Mutating a nanobody against 2-aminomuconate deaminase

The target was 2-aminomuconate deaminase: MSTKEHESKNGNPIILADRAPALAHYPHGRIVNGMIYVSGISSRRLDNTYEGVKDNGDGTFDLDIKAQTKAVIENIKVILESAGATLDNVVDMTIFLTNMKDYGAMNEVYNQYFEAATGPSRTCVGVLSLPSPKLLIEIKAIALAPK

The starting nanobody, numbered sequentially along its chain, was: EVQLLESGGGEVQPGGSLRLSCAASGFDVSDAILSWYRQAPGKQREWVSTITQSGSTAYAESVKGRFTISRDNAKNTLYLQMSSLRAEDTAVYYCAAELLYGSPLAKSAGGGYDYWGQGTLVTVKP

Computed backbone of the complex, before any changes:
């Protein structure tokens, strides 16, 4: 619950010991000027496995966009909740897909978390790759910090 | 060729300490996500600890405060310092490396790779 945070000129970091550790020098999120900037989030777990990834044992992987989308949104939710916010506080999301053919299936899951009238503003784009070839989706979220 | 070789396992009394090593070849340990896993007799393999390229670490709840993961980039070696060992820590310990996009090896192969060592046995006597 209580965390010792390194305050800096750009606000307070959110660093969670029970979420996947950072691959470079960044926190899970940053709180500044009444806003929470959540870092780009994937389905990577604390134990460096990936939700929505089945290892076939021969160097190939079966990738599940719906499972990854759900895991990403749930990971963002956990980060927001650690700061006293919820998914209802999200004002903007950028969705990165490695294959835009996944757009419809991603939206089926996404629409279970957000409503048209109250959902955040959104951009969805295709990208050449994400840091791991096991990833189909990554999401960058910005939310209102609770008062 | 990428290889990971664990060493340092053995028998130890409860409350004792061991240091496991994982010598890497074929890639720089600073370019990988490095992890320790373990598998006790009759159980599924479980995650123990991870150290990322930036030096960030994570631990399974069962080992927090007792185990420390580290790496030595000059020796290209991953370590697991184990202390306050218990009978339930008895297992074969494996090191693993995940190479992501942007590593020199992944660029030549067009993707990331998962690599595993052969394991080293740790036995904590009853």

Every structure and outcome here came from prediction, and none was measured.

The first mutant combined p.Ile33Pro and p.Glu98Tyr, and was predicted to be far worse than the starting nanobody, which remained the reference (the best design so far). Ile33 in CDR1 had rested against target Leu23 and Asn48. Glu98 in CDR3 had hydrogen bonded to target Asn48, Tyr50 and Ser132 and formed a salt bridge with Lys134. The mutant had no reliable placement on the target. Losing that charge may have mattered, but the mutations could not be judged separately.

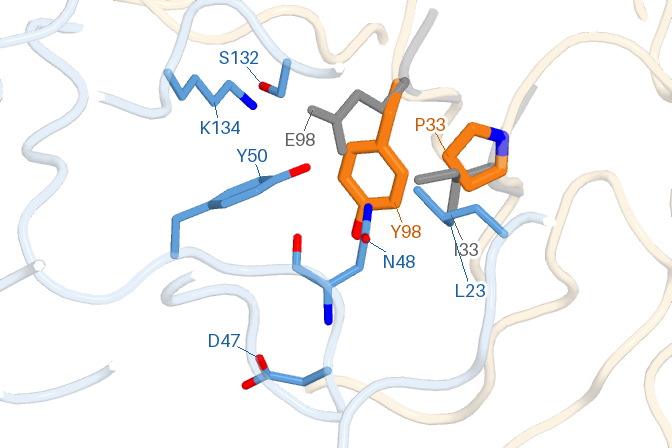
Mutations p.Ile33Pro and p.Glu98Tyr are overlaid near target Leu23, Asn48, Tyr50 and Lys134, with old side chains gray, new ones orange and target residues blue. In every panel, a dashed line is a polar contact in that particular model; the text counts only contacts that most of the models share.

According to the prediction, the CDR2 mutant with p.Thr52Gly and p.Ser56Leu bound far worse than the reference. Thr52 had lain against target Pro21, Ala22 and Leu23, hydrogen bonding to the Ala22 backbone, while the binder's Ser56 only grazed that loop. No convincing complex emerged, perhaps because glycine removed the packing or leucine crowded its edge.

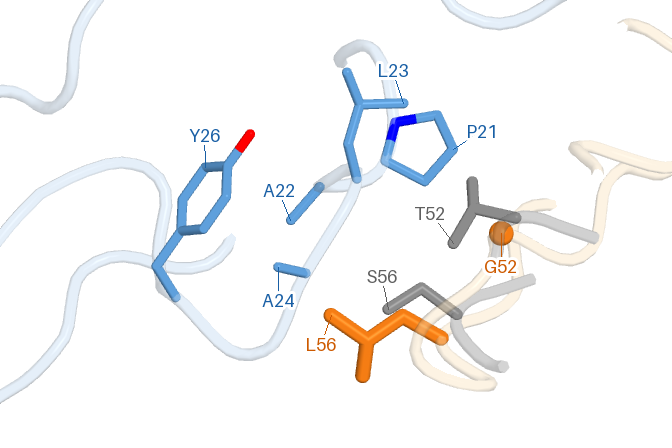
Mutations p.Thr52Gly and p.Ser56Leu appear beside target Pro21, Ala22 and Leu23.

The computed call for p.Thr52Val with p.Gly111Ala was a gain. Valine, shaped like threonine but nonpolar, gave up the bond to target Ala22 and kept the hydrophobic contacts with Pro21 and Leu23. In CDR3, Ala111 reached target Pro133, where glycine had made no lasting contact. The binder's Ser54 also gained a backbone hydrogen bond to target Leu23, as did its Gly112 to target Lys134. Either mutation could have helped, and both entered the reference.

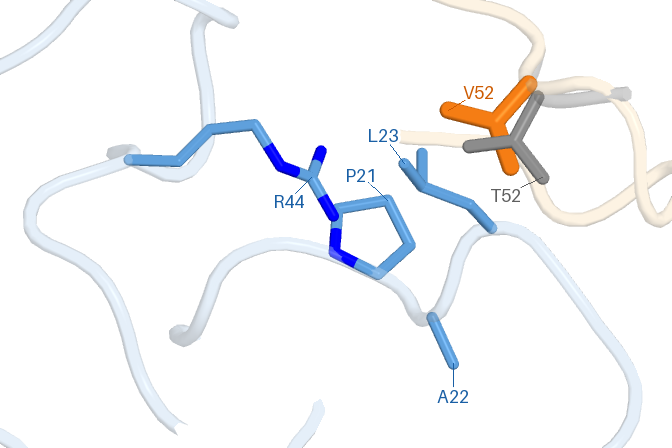
Mutation p.Thr52Val is shown with target Pro21, Ala22, Leu23 and Arg44.

Against this reference, p.Thr50His with p.Ala58Phe was modelled as far worse. In CDR2, Thr50 had brushed target Asp47 and Asn48, and the binder's Ala58 had met target Leu46. The mutant could not be placed with confidence, possibly because rings needed more room than these small residues had occupied.

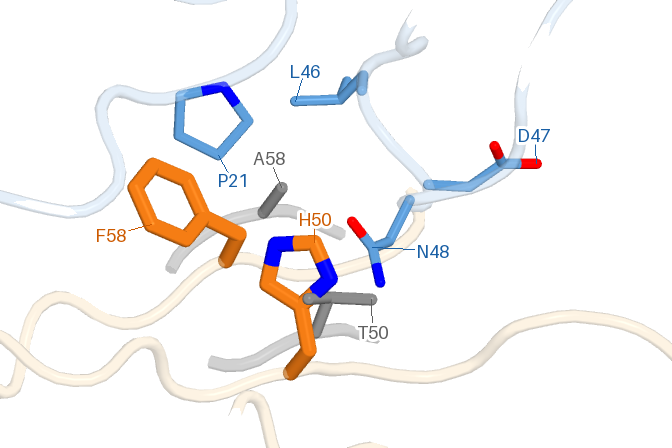
Mutations p.Thr50His and p.Ala58Phe appear with target Pro21, Leu46, Asp47 and Asn48.

The prediction had p.Ile33Gln with p.Ser54Leu binding much more poorly than the reference. Ser54 in CDR2 had hydrogen bonded to the backbone of target Ala22 and Leu23 and nestled against Ala24. Leucine replaced its hydroxyl with bulk, while glutamine made binder position 33 polar. Either might explain why no dependable arrangement was found.

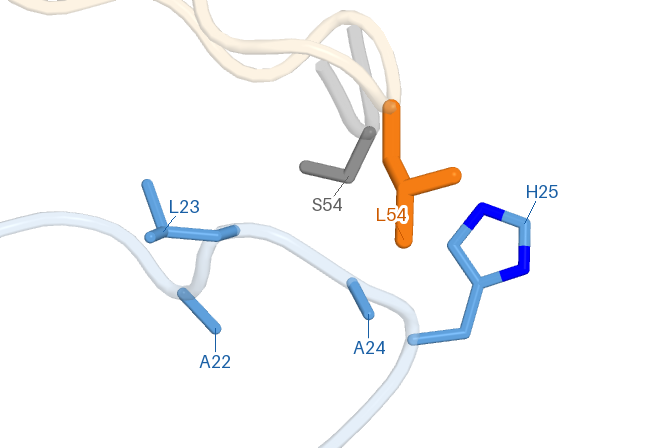
Mutation p.Ser54Leu is overlaid beside target Ala22, Leu23, Ala24 and His25.

For p.Thr50His with p.Tyr101Asp, the predicted result was a large loss. Tyr101 in CDR3 had spread across target Ser129, Pro131, Ser132 and Pro133, with a backbone hydrogen bond to Pro131. The mutant lacked a credible binding mode. Short, charged aspartate seemed a poor cover for prolines, though the histidine might also have been responsible.

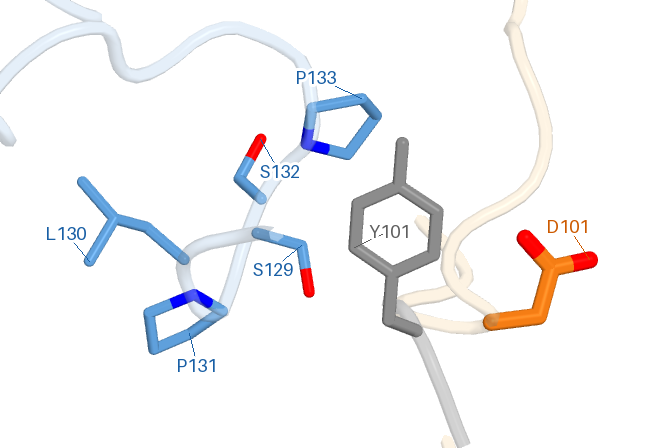
Mutation p.Tyr101Asp is drawn with the target loop from Ser129 to Pro133.

Compared with the reference, p.Gln53Phe with p.Leu100Ser was predicted to be far worse. Gln53 in CDR2 had only skimmed target Leu23, whereas Leu100 in CDR3 had pressed against target Pro131 and Ser132. No reliable complex appeared. Small, polar serine may have left that patch uncovered, although the phenylalanine could not be ruled out.

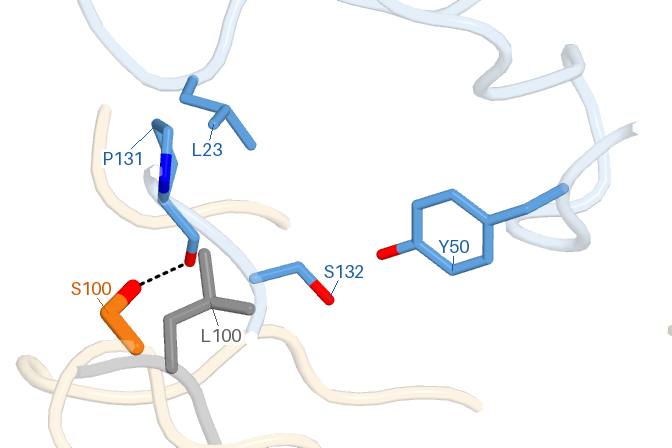
Mutation p.Leu100Ser appears with target Leu23, Tyr50, Pro131 and Ser132.

On its own, p.Tyr101Pro was computed to bind far worse than the reference. Again no trustworthy complex formed, this time because of binder position 101 alone. Proline removed the aromatic ring and restricted the backbone, probably upsetting both the packing and the hydrogen bond to target Pro131.

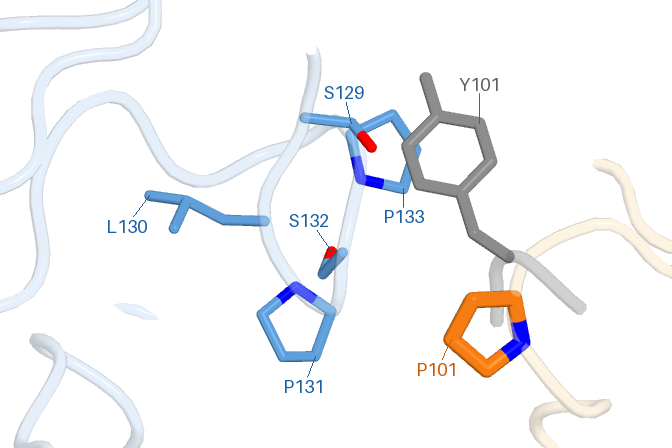
Mutation p.Tyr101Pro is drawn beside target residues Ser129 to Pro133.

The modelled call for p.Gln53Ile with p.Leu100Phe was a large loss, with no convincing placement. Binder position 100 stayed hydrophobic this time, so the patch at target Pro131 and Ser132 may have needed leucine's shape as well as its chemistry. The branched isoleucine near target Leu23 was another possible cause.

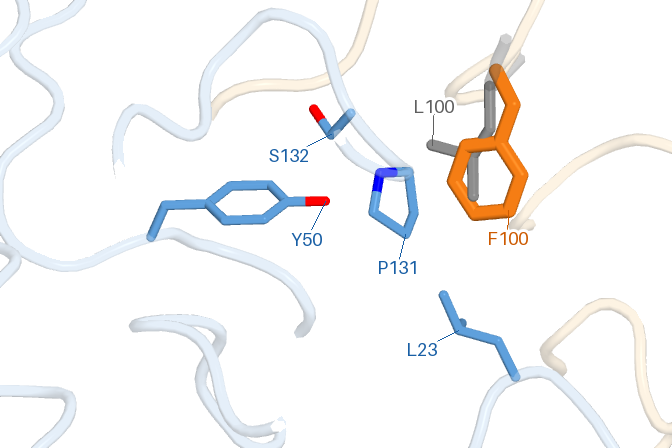
Mutation p.Leu100Phe is shown with target Leu23, Tyr50, Pro131 and Ser132.

Beside the reference, p.Gln53Met with p.Tyr113Leu was computed to be roughly equivalent. Methionine made fuller contact with target Leu23 than glutamine had, while leucine in CDR3 lost the tyrosine's contact with target Gly59. The effects may have cancelled, and neither mutation was kept.

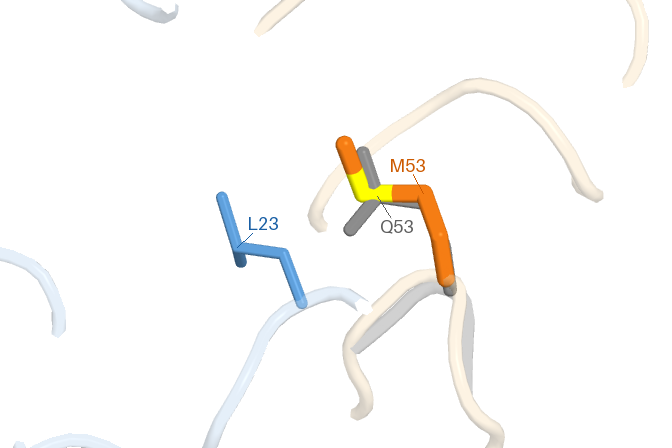
Mutation p.Gln53Met appears next to target Leu23.

According to the prediction, p.Glu98Leu bound far worse than the reference. Leucine could not replace glutamate's hydrogen bonds to target Asn48, Tyr50 and Ser132, or its salt bridge with Lys134. The nanobody sat differently, with the leucine against target Leu23 and Asn48. This single mutation suggested that the polar network helped orient the binder.

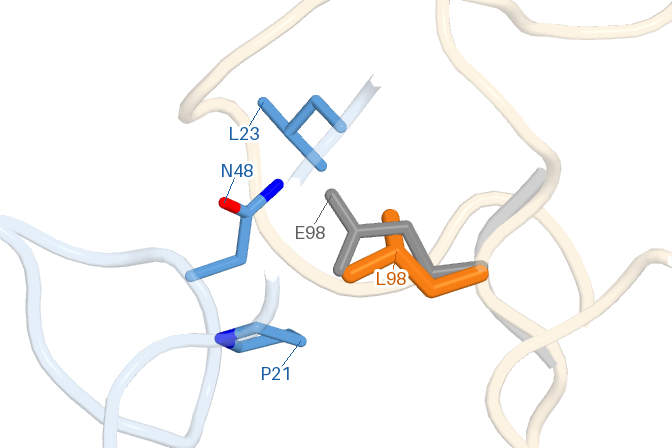
Mutation p.Glu98Leu is shown near target Pro21, Leu23 and Asn48, with the earlier binder superimposed on the mutant.

The predicted call for p.Ala106Val was a gain, and it joined the reference. Alanine at this CDR3 position had made no lasting contact, but the larger valine reached the nonpolar ring of target Pro133. The binder's Gly110 also gained a backbone hydrogen bond to that proline, and its Asp114 no longer sat near the like-charged target Asp55. These changes apparently outweighed the loss of a hydrogen bond to target Lys134 and a contact with Gly59.

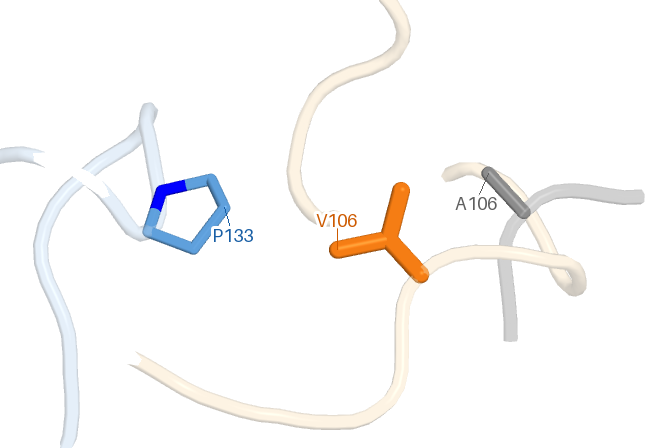
Mutation p.Ala106Val is drawn with target Pro133.

Against the updated reference, p.Tyr113His was modelled as about the same and was not kept. Tyrosine had by now been resting on target Pro133, while histidine found no steady partner. The binder's Glu98 picked up a hydrogen bond to target Ser132, which came and went between models. The tyrosine's packing seemed dispensable.

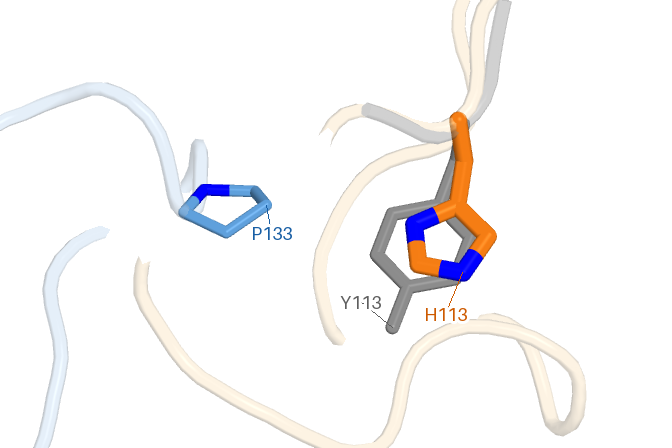
Mutation p.Tyr113His appears beside target Pro133.

The mutant with p.Ile33Leu and p.Val52Tyr was expected to bind far worse than the reference. Leucine retained isoleucine's contacts with target Leu23 and Asn48. Tyrosine kept target Pro21, reached Arg44 and hydrogen bonded to the Leu46 backbone, but both it and the binder's Ser54 lost their packing against target Leu23. The large ring may have displaced CDR2, though its effect was not isolated.

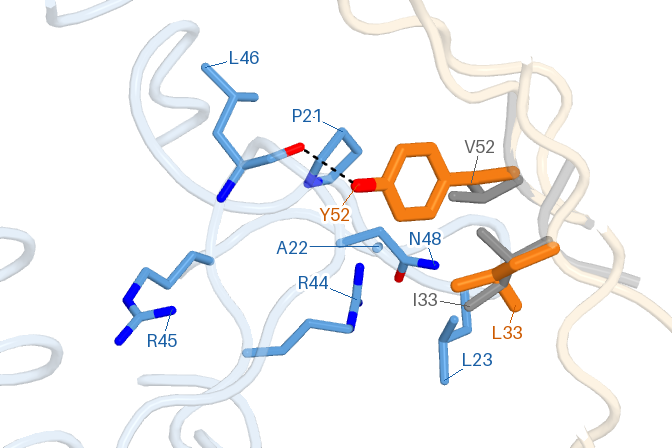
Mutations p.Ile33Leu and p.Val52Tyr are shown with target Pro21, Leu23, Arg44, Leu46 and Asn48.

For p.Ile33Tyr with p.Ala109Gly, the computed call was a large loss, and no dependable complex emerged. Tyrosine may have been too bulky for isoleucine's place by target Leu23 and Asn48. The binder's Ala109 had only grazed target Pro133, but glycine could have loosened CDR3.

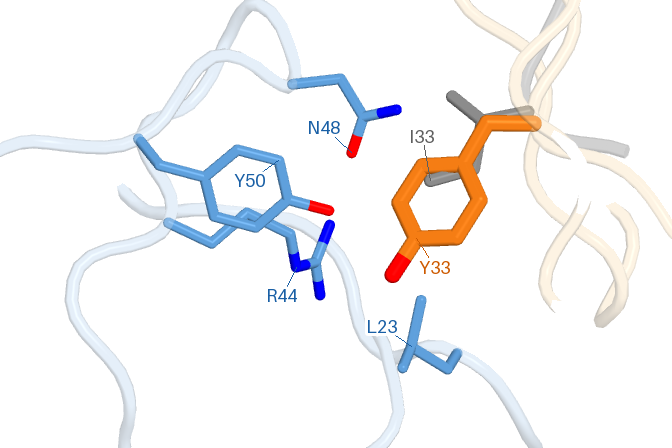
Mutation p.Ile33Tyr is drawn with target Leu23, Arg44, Asn48 and Tyr50.

Relative to the reference, p.Ser56Gly with p.Tyr113Asn was predicted to be better, and both were kept. Glycine, like serine before it, only brushed target Pro21. Asparagine preserved the contact with target Pro133 and added a hydrogen bond to Lys134. That bond was a plausible source of the gain, although the glycine may have contributed.

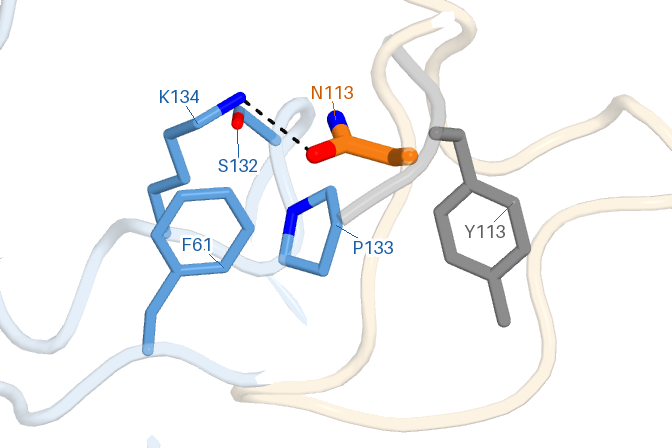
Mutation p.Tyr113Asn appears with target Phe61, Ser132, Pro133 and Lys134.

The prediction had p.Thr50Val with p.Leu99Asp binding far worse than the new reference. Valine traded faint contacts with target Asp47 and Asn48 for faint ones with Pro21 and Leu46, and aspartate lost leucine's light touch on Pro133. Those small changes explained little. However, the binder's Val106 also left target Pro133, and its Gly110 lost backbone hydrogen bonds to target Phe61 and Pro133, hinting that the new charge had disturbed CDR3.

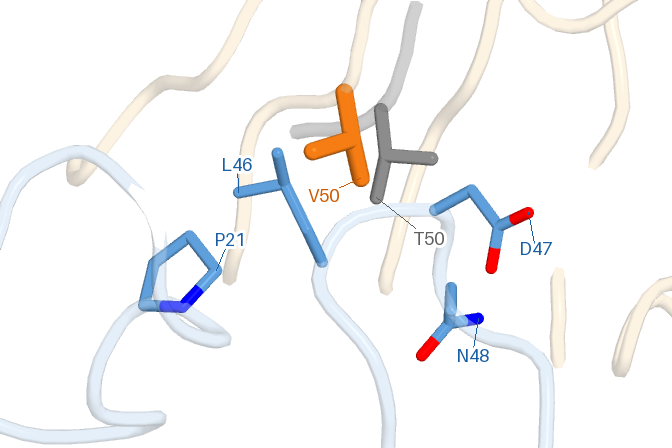
Mutation p.Thr50Val is shown with target Pro21, Leu46, Asp47 and Asn48.

The best design overall carried p.Thr52Val, p.Ser56Gly, p.Ala106Val, p.Gly111Ala and p.Tyr113Asn. It was predicted to be far better than the start, with a confidently modelled interface.

Its sequence was: EVQLLESGGGEVQPGGSLRLSCAASGFDVSDAILSWYRQAPGKQREWVSTIVQSGGTAYAESVKGRFTISRDNAKNTLYLQMSSLRAEDTAVYYCAAELLYGSPLVKSAGAGNDYWGQGTLVTVKP

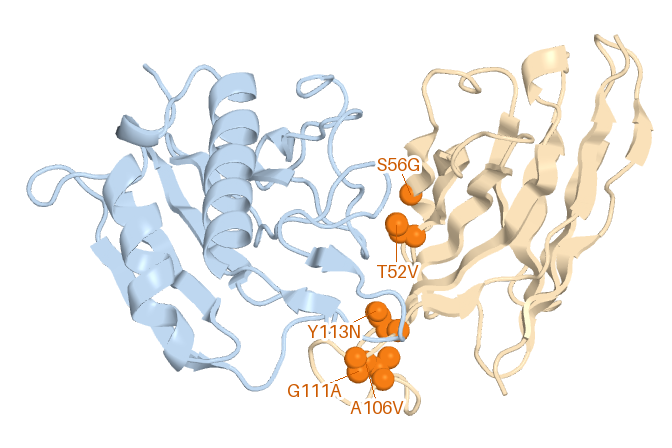
The final complex shows the target in pale blue and the binder in pale orange, with side chains that differ from the start as orange spheres.

Overall, the predictions favored a binder whose CDR3 combined polar anchoring with hydrophobic cover. Its Glu98 tied together target Asn48, Tyr50, Ser132 and Lys134, with the binder's Asn113 and Asp114 also engaging that lysine. Its Leu100, Tyr101 and Val106 covered the target loop around Pro131 and Pro133. Single mutations gave the clearest support for glutamate at binder position 98, tyrosine at 101 and valine at 106.

Around target Leu23, the predictions favored compact binder side chains: nonpolar Ile33 and Val52, and a small, hydrogen-bonding Ser54. They disfavored leucine at binder position 98 and proline at 101. With less certainty, because the mutations came in pairs, they also disfavored rings at 50, 52 and 58, a negative charge at 99, and the replacements tried for Ile33, Ser54 and Leu100.